Design review of a minibinder against a DUF6455 domain-containing protein

The target is a DUF6455 domain-containing protein from Paracoccaceae, and the sequence used here may represent only one domain of it.

Target sequence: MGIAVHGDLYFWVTRGIARRAGVSIDAAMHDGRLPRAAFLRMVERCQACPRAEDCLTYLAYPRGADPSRAGKPCQNALILAELRALAPAVTE

The site is largely helical and combines a hydrophobic surface with a polar, charged flank. The binder is a 66-residue miniprotein that meets it mainly through its first and third helices.

Starting binder sequence: SHPFVADAMLDKLFDVLAAAGPDEKKFNRGLKKLMKEAAKVFSPKEVKSLKRFGIKLFKIIKKKAN

Modelled complex:
């Protein structure tokens, strides 16, 4: 079973928002910070999100607040912040 | 394998969008080339979803250019 998400638009929306927030989903899954099941739950949150159009607009035209960082508008904001904080990059 | 392939394809899509701006012919040419590249490493379902994502973003860009 690969990383394939069953032809779902929100596979790419989730990845796009993460990338704008400084998180590589590929890297996080490769180094174990993000289990595949947890990534699939992130995609499901985007599928169910009533603000999906705001995210698409931001990805197309990145003006205004980043939905993954602006208060509570993104259901994945906390997990993205955690993944960013746990990045294996050397901080020194 | 290629642990960064999905992120790389996403970056290429953003490059296609940036290069085309609101120009539909240029977007369609760039998207077609990207879809051929994506088909080498992704399933047909994954290629279709990337295409739909790109088209949705382009429509927003085109609408805002009006």
């Amino acid at each position: 079973m690969g990383i394939a998400v069953h032809g779902d638009l929100y596979f790419w929306v989730t990845r796009g928002i993460a990338r704008r927030a400084g998180v590589s989903i590929d890297a996080a899954m490769h180094d174990g910070r993000l289990p595949r099941a947890a990534f699939l739950r992130m995609v499901e949150r985007c599928q169910a999100c009533p603000r999906a159009e705001d995210c698409l607009t931001y990805l197309a035209y990145p003006r205004g607040a980043d939905p993954s960082r602006a208060g509570k508008p993104c259901q994945n904001a906390l997990i993205l912040a955690e993944l960013r904080a746990l990045a294996p990059a050397v901080t020194e | 394998s290629h642990p960064f392939v999905a992120d790389a394809m996403l970056d290429k899509l953003f490059d296609v969008l940036a290069a085309a701006g609101p120009d539909e012919k240029k977007f369609n040419r760039g998207l077609k080339k990207l879809m051929k590249e994506a088909a080498k490493v992704f399933s047909p379902k994954e290629v279709k979803s990337l295409k739909r994502f790109g088209i949705k973003l382009f429509k927003i860009i085109k609408k805002k250019a009006n």

In the starting complex, binder Ala6, Leu10, Phe42, Leu50 and Phe53 gather around target Trp12. Further along helix 3, binder Leu57, Ile60 and Ile61 lie against the target helix that carries Leu56, Leu59 and Ala60. On the polar flank, binder Asp7 and Asp11 form salt bridges with target Arg15 and Arg19, respectively.

All structures and binding changes are computed rather than measured, reflecting how a structure prediction model rates each variant's interface. Each candidate is made from, and compared with, the best design so far, called the template. Mutations always refer to the binder.

1. The mutation p.Lys45Ala is predicted to be neutral, so the starting design remains the template. Binder Lys45, in helix 3, has no stable contact with the target, and the alanine only grazes target His6 and Gly7. Elsewhere, binder Asp7 gains packing against target Ser24. The long, charged side chain appears to contribute little to the interface.

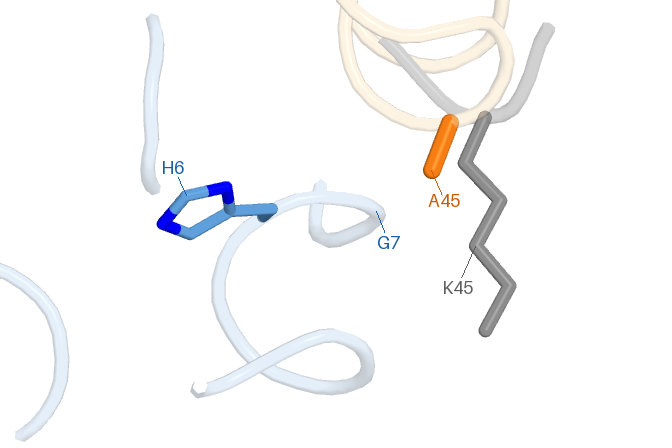
Close-up of p.Lys45Ala, with the old side chain in gray, the new one in orange, and target His6 and Gly7 in blue. Dashes in these pictures mark polar contacts in a single prediction; a bond that most other predictions lack is treated as absent in the text.

2. With p.Ile60Pro, predicted affinity is essentially unchanged, and the mutation is not kept. Binder Ile60 rests against target Leu56, Thr57 and Ala60, whereas proline just reaches Ala60. Losing this packing and placing proline in a helix would ordinarily carry a cost, and the contacts do not explain the tolerance.

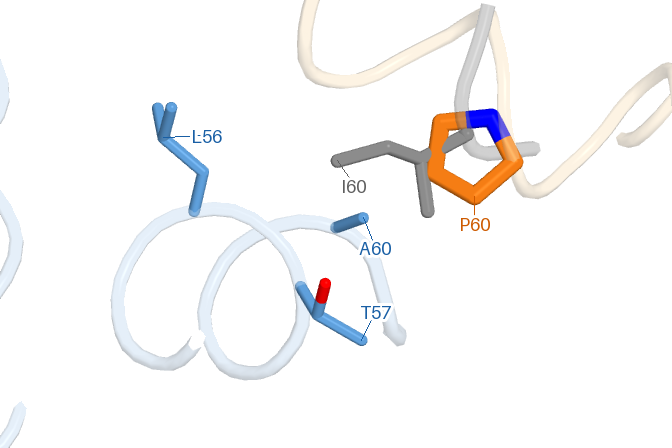
The p.Ile60Pro mutation beside target Leu56, Thr57 and Ala60.

3. Introducing p.Ala6Pro has no clear effect on predicted affinity, and the template stands. Both residues lie against target Trp12 and Arg15. Proline, which has no amide hydrogen, trades the backbone hydrogen bond to target Asp26 for simple packing. New contacts from binder Phe14 to target Gly16 and from binder Glu46 to target His6 may offset that loss.

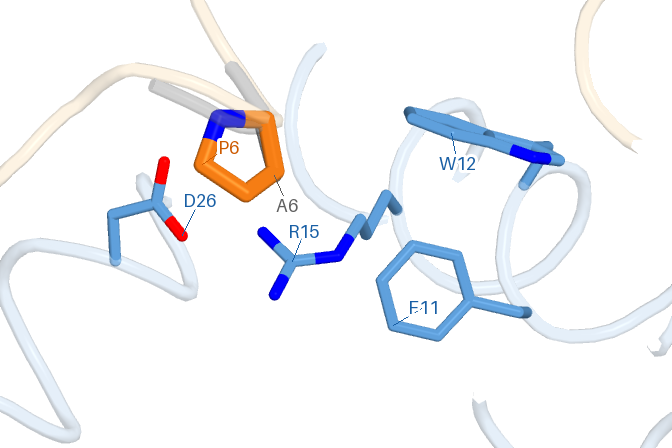
View of p.Ala6Pro with target Phe11, Trp12, Arg15 and Asp26.

4. The mutation p.Val5Ala is expected to enhance affinity, and this candidate becomes the template. Valine and alanine both make only marginal contact with target Asp26, so the contacts do not account for the gain. One possibility is that alanine, which suits a helix better than beta-branched valine, steadies the start of helix 1, where binder Ala6 and Asp7 meet the target.

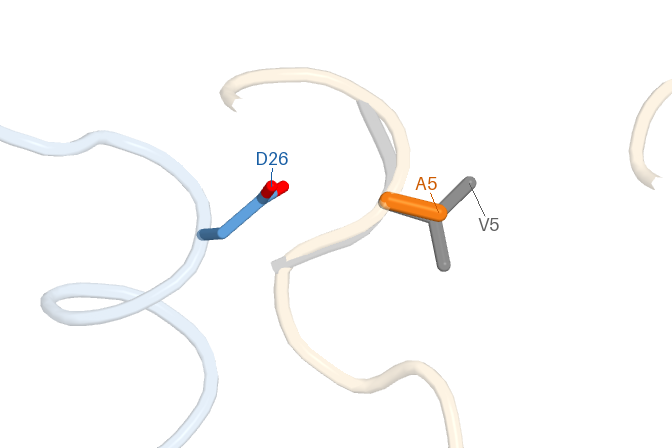
The p.Val5Ala mutation beside target Asp26.

5. Predicted affinity holds level with p.Ser49Gly, which is not adopted. Binder Ser49 contacts target Asp8 and hydrogen-bonds to target Trp12, while glycine only skims these residues and target Leu9. The salt bridge from binder Asp7 to target Arg15 also disappears. In possible compensation, target Trp12 gains packing from binder Met9 and a hydrogen bond with the backbone of binder Glu46.

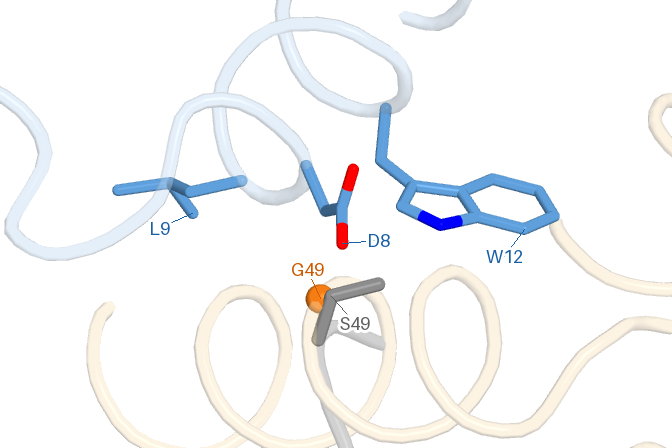
Close-up of p.Ser49Gly with target Asp8, Leu9 and Trp12.

6. On the template carrying Ala5, p.Lys45Ala is again predicted to be neutral and is left out. A lysine with no lasting target contact gives way to an alanine that brushes target Gly7. Binder Asp7 adds a hydrogen bond to the backbone of target Ile25, without evident benefit.

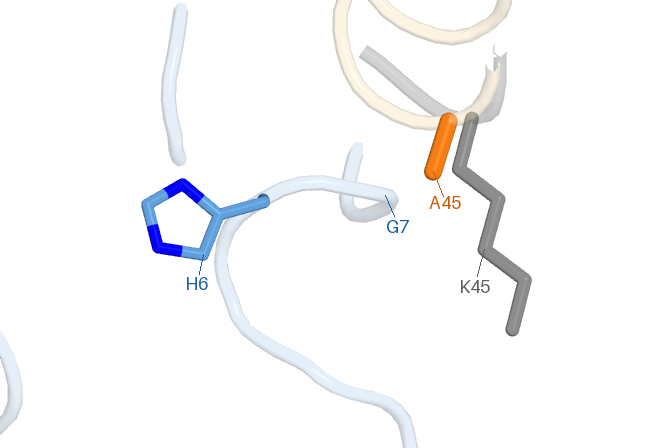
The p.Lys45Ala mutation beside target Gly7.

7. With p.Ala18Glu, predicted affinity increases, and the mutation joins Ala5 in the template. Binder Ala18 has no stable partner, but the longer glutamate lies against target Pro62, hydrogen-bonds to the backbone of target Arg63 and forms a salt bridge with its side chain. That arginine also gains a salt bridge with binder Asp15 and packing from binder Phe14, while binder Lys56 now meets target Leu56. The gain plausibly comes from tying helix 1 to a target loop through a side chain of suitable reach and opposite charge.

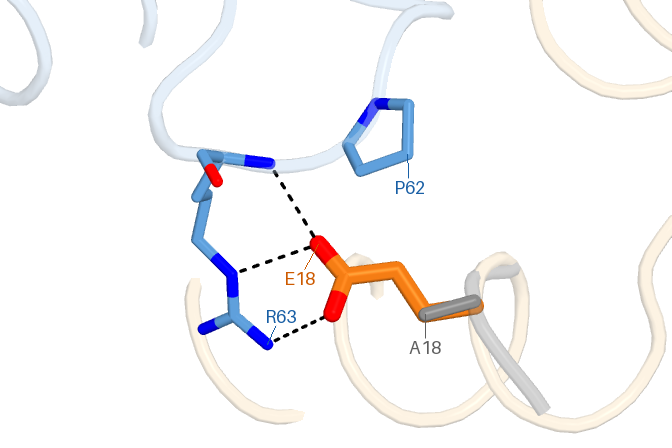
View of p.Ala18Glu with target Pro62 and Arg63.

8. The mutation p.Leu57Tyr is expected to reduce affinity sharply, so the template keeps its leucine. Tyrosine retains the contacts with target Leu56, Leu59 and Ala60 and adds a hydrogen bond to the backbone of target Leu56. Binder Ser49 and Arg52 also gain polar contacts with target Asp8. However, packing is lost between binder Phe53 and target Leu59, binder Glu18 and target Pro62, and binder Ser49 and target Gly7. The bulky ring may fit poorly between the helices and shift the binder, a cost that extra polar contacts apparently cannot repay.

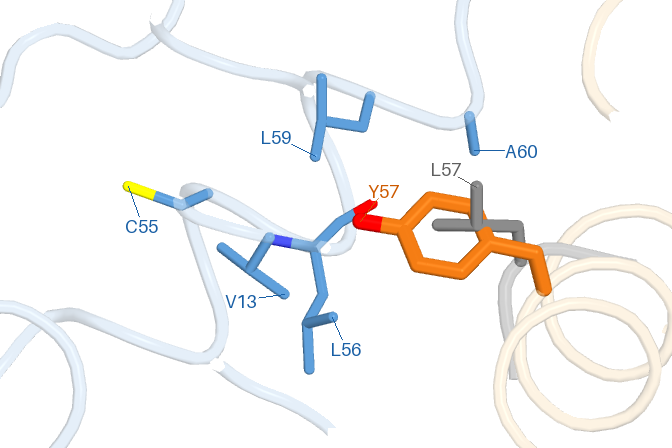
Close-up of p.Leu57Tyr with target Val13, Cys55, Leu56, Leu59 and Ala60.

9. The candidate carrying p.Ala19Ser is predicted to bind about as well as the template and does not replace it. Neither alanine nor serine makes a persistent target contact. Although it is next to binder Glu18, this position seems to offer a hydroxyl group no partner.

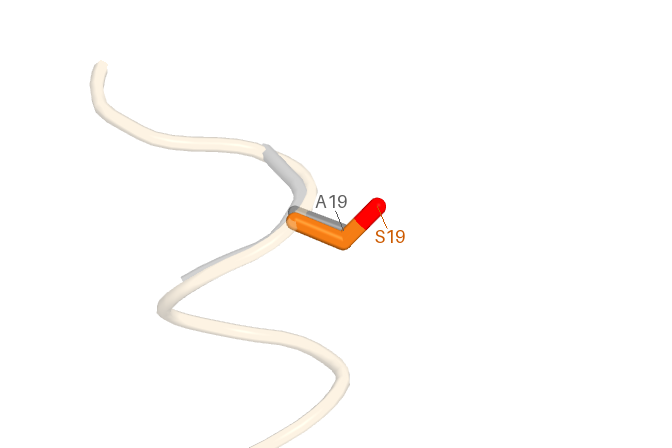
The p.Ala19Ser mutation, with no target residue near enough to be drawn.

10. Modelled affinity changes little with p.Ala6Trp, and Ala6 stays. In the template, this alanine contacts target Phe11, Trp12 and Arg15, and its backbone hydrogen-bonds to target Asp26. Tryptophan preserves all of this and adds packing against target His6 and Asp26. Meanwhile, binder Phe53 loses contact with target Leu56 and Leu59, so gains in one area may be cancelled in another.

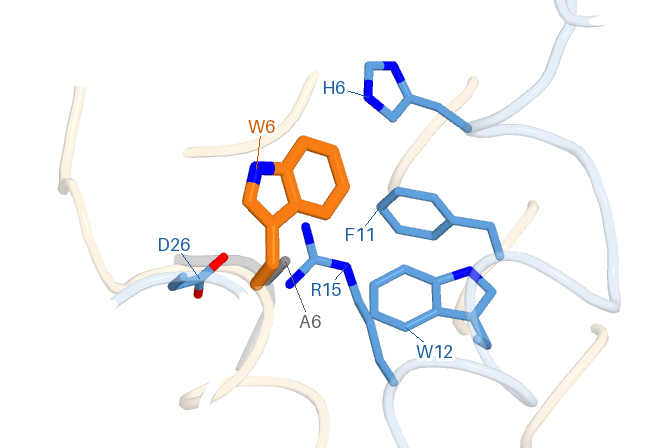
View of p.Ala6Trp with target His6, Phe11, Trp12, Arg15 and Asp26.

11. The mutation p.Phe42Leu is predicted to be beneficial and is carried forward with Ala5 and Glu18. This binder loop residue rests against target Trp12 both before and after, so no new contact explains the result. Leucine may simply fit the indole ring more comfortably, being smaller and more flexible than phenylalanine while still hydrophobic.

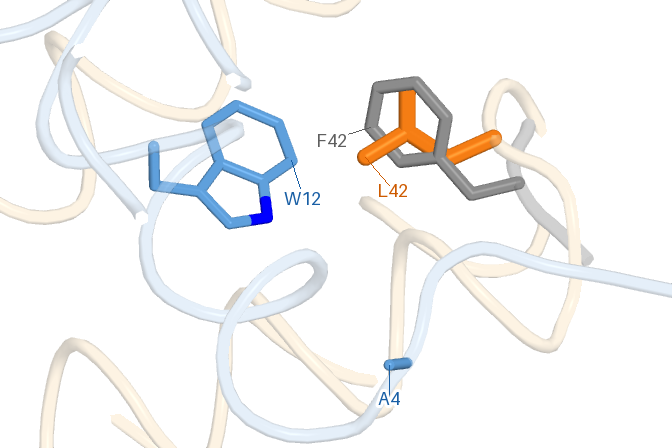
The p.Phe42Leu mutation beside target Ala4 and Trp12.

12. Applied to the template that now includes Leu42, p.Lys45Ala leaves predicted affinity about where it was and is not retained. The lysine still has no regular partner, and alanine makes only glancing contact with target His6 and Gly7. The changes elsewhere in the binder do not seem to have given this position a role.

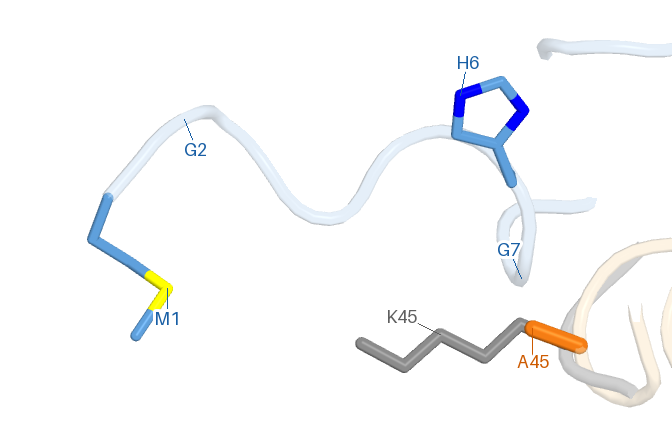
Close-up of p.Lys45Ala with target Met1, Gly2, His6 and Gly7.

13. The charge reversal p.Lys45Glu is predicted to be neutral, leaving the template as it is. Where lysine has no stable contact, glutamate only grazes target His6 and Gly7. Positive, uncharged and negative side chains all fare alike, which suggests that the target hardly senses charge here.

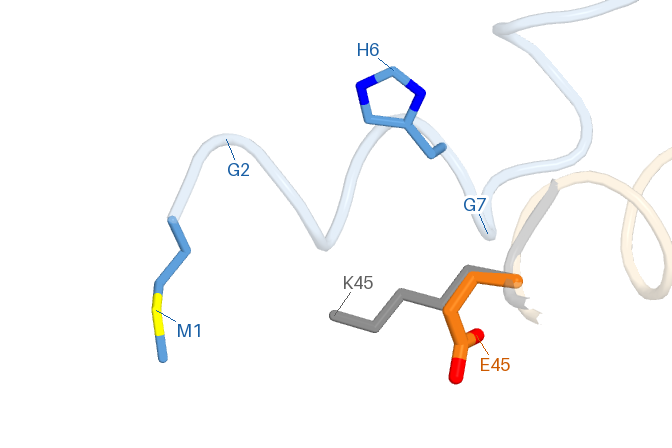
View of p.Lys45Glu with target Met1, Gly2, His6 and Gly7.

14. With p.Ala6Tyr, expected affinity is much the same, and the template is unchanged. Tyrosine keeps alanine's contacts with target Trp12 and Arg15 and its backbone hydrogen bond to target Asp26, adding packing against target Phe11 and Asp26. Neighbouring binder Asp7 loses its hydrogen bonds to the backbone of target Ile25 and Asp26. As with tryptophan, a larger ring seems to exchange one set of contacts for another.

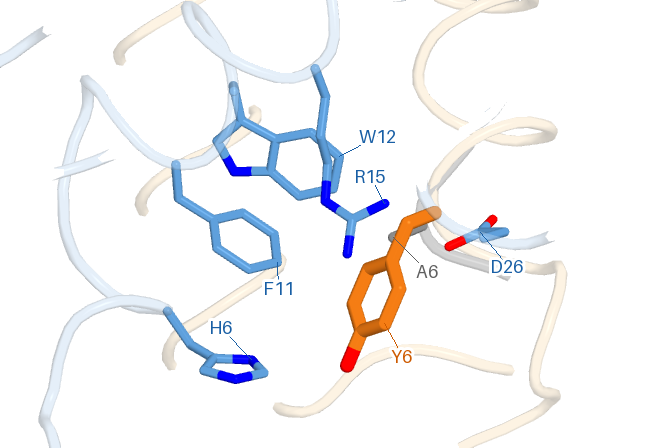
The p.Ala6Tyr mutation among target His6, Phe11, Trp12, Arg15 and Asp26.

15. The mutation p.Arg52Lys makes no appreciable difference to predicted affinity and is set aside. Binder Arg52, in helix 3, lightly touches target Asp8, while lysine has no consistent contact. The charge is preserved, and there was probably little interaction to lose.

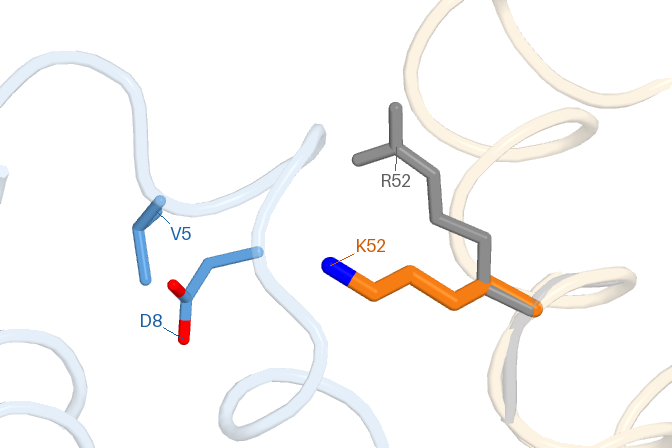
Close-up of p.Arg52Lys with target Val5 and Asp8.

16. Predicted affinity stays level with p.Leu10Gln, so Leu10 remains. Glutamine lies against target Trp12 and Arg15 as leucine does, and its amide adds hydrogen bonds to the backbone of target Trp12 and Gly16. Binder Phe14 loses contact with target Gly16, and binder Phe53 with target Leu56. The new bonds may only repay these losses and the cost of removing an amide from water.

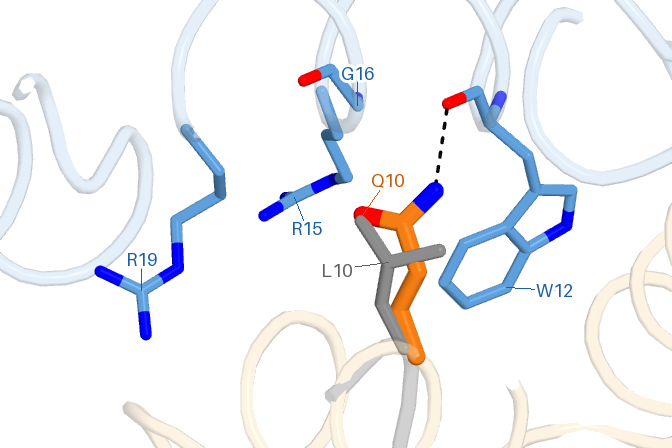
View of p.Leu10Gln with target Trp12, Arg15, Gly16 and Arg19.

17. With p.Asp7Trp, predicted affinity decreases, and the template keeps Asp7. The aspartate forms a salt bridge with target Arg15 and hydrogen-bonds to target Ser24 and the backbone of target Ile25 and Asp26, despite the nearby negative charge of Asp26. Tryptophan lies against target Arg19, Ser24 and Asp26, but of the polar contacts it keeps only the bond from its own backbone to Asp26. Binder Phe14 shifts from target Arg63 to target Arg19 and Leu59, and binder Glu18 loses its hydrogen bond to the Arg63 backbone. Candidates 5 and 14 tolerate partial loss of the aspartate's network, so the cost probably comes from losing it all, perhaps compounded by the disturbed loop contacts.

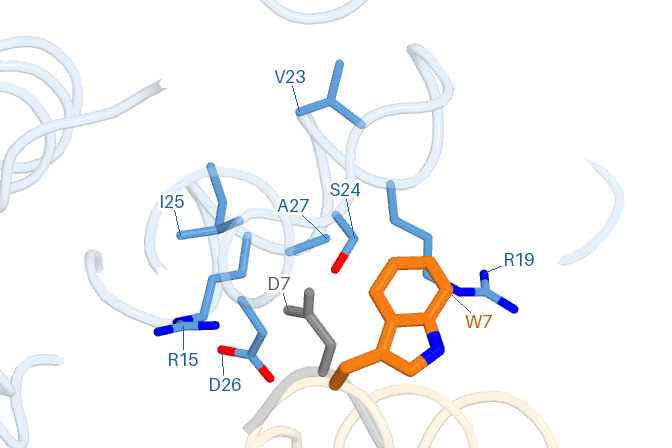
The p.Asp7Trp mutation among target Arg15, Arg19, Ser24, Ile25 and Asp26.

18. The mutation p.Ala6Ser is predicted to be neutral and is not taken up. Serine reproduces alanine's packing against target Trp12 and Arg15 and its backbone hydrogen bond to target Asp26. Together with the proline and aromatic variants, this suggests that side-chain identity matters little here.

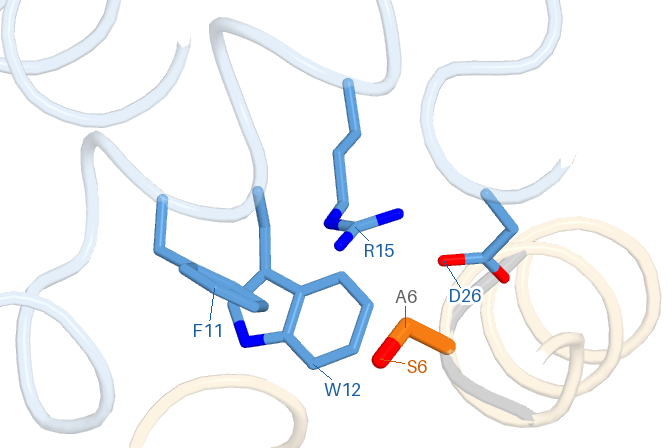
Close-up of p.Ala6Ser with target Phe11, Trp12, Arg15 and Asp26.

19. Introducing p.Leu42Arg is predicted to be deleterious, and Leu42 is retained. Leucine sits against target Trp12, whereas arginine finds no stable target contact. Binder Phe4 also loses its packing against target His30. The charged side chain probably favors solvent, leaving uncovered a part of the tryptophan that both leucine and phenylalanine can shield.

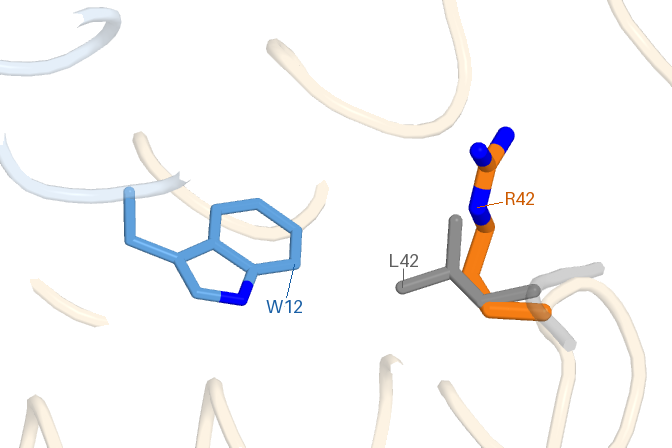
View of p.Leu42Arg with target Trp12.

The best design overall is candidate 11, which carries p.Val5Ala + p.Ala18Glu + p.Phe42Leu. Its predicted affinity is far higher than that of the starting design, and its interface is modelled with confidence.

Final binder sequence: SHPFAADAMLDKLFDVLEAAGPDEKKFNRGLKKLMKEAAKVLSPKEVKSLKRFGIKLFKIIKKKAN

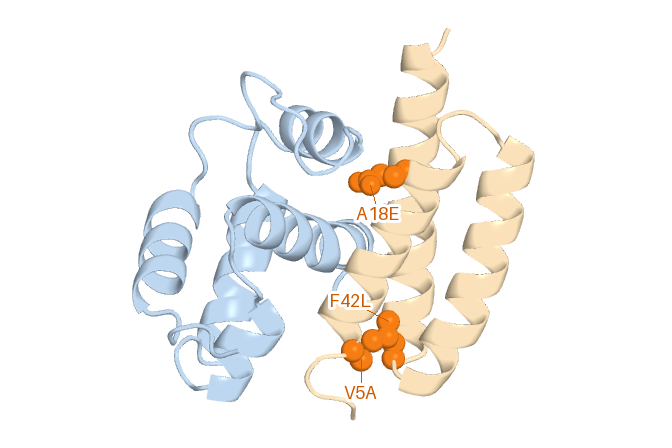
The whole final complex, with the target in pale blue, the binder in pale orange, and the side chains that differ from the start as orange spheres.

The predictions favor a binder that covers the target's hydrophobic surface with well-fitted nonpolar side chains. Binder Leu10, Leu42, Leu50 and Phe53 surround target Trp12, and position 42 does better with leucine than with phenylalanine or arginine. Binder Phe53, Leu57 and Ile60 cover the target helix from Leu56 to Ala60, with leucine strongly preferred to tyrosine at position 57. The roles of binder Leu50 and Phe53 are inferred from contacts alone.

Along helix 1, the predictions favor acidic side chains facing the target's arginines. Binder Asp7 engages target Arg15 and Ser24 to Asp26, and binder Glu18 reaches target Arg63, each combining a salt bridge with hydrogen bonding to the target backbone. Binder Asp11 and Asp15 add further salt bridges, though neither is varied. Alanine is preferred to valine at position 5, possibly for the sake of the helix.

The substitutions tried at binder positions 6, 10, 19, 45, 49, 52 and 60 leave predicted affinity about the same, even when they add contacts. What the predictions disfavor is a bulky ring in place of the aspartate at position 7, an arginine at position 42 and, most strongly, a tyrosine at position 57.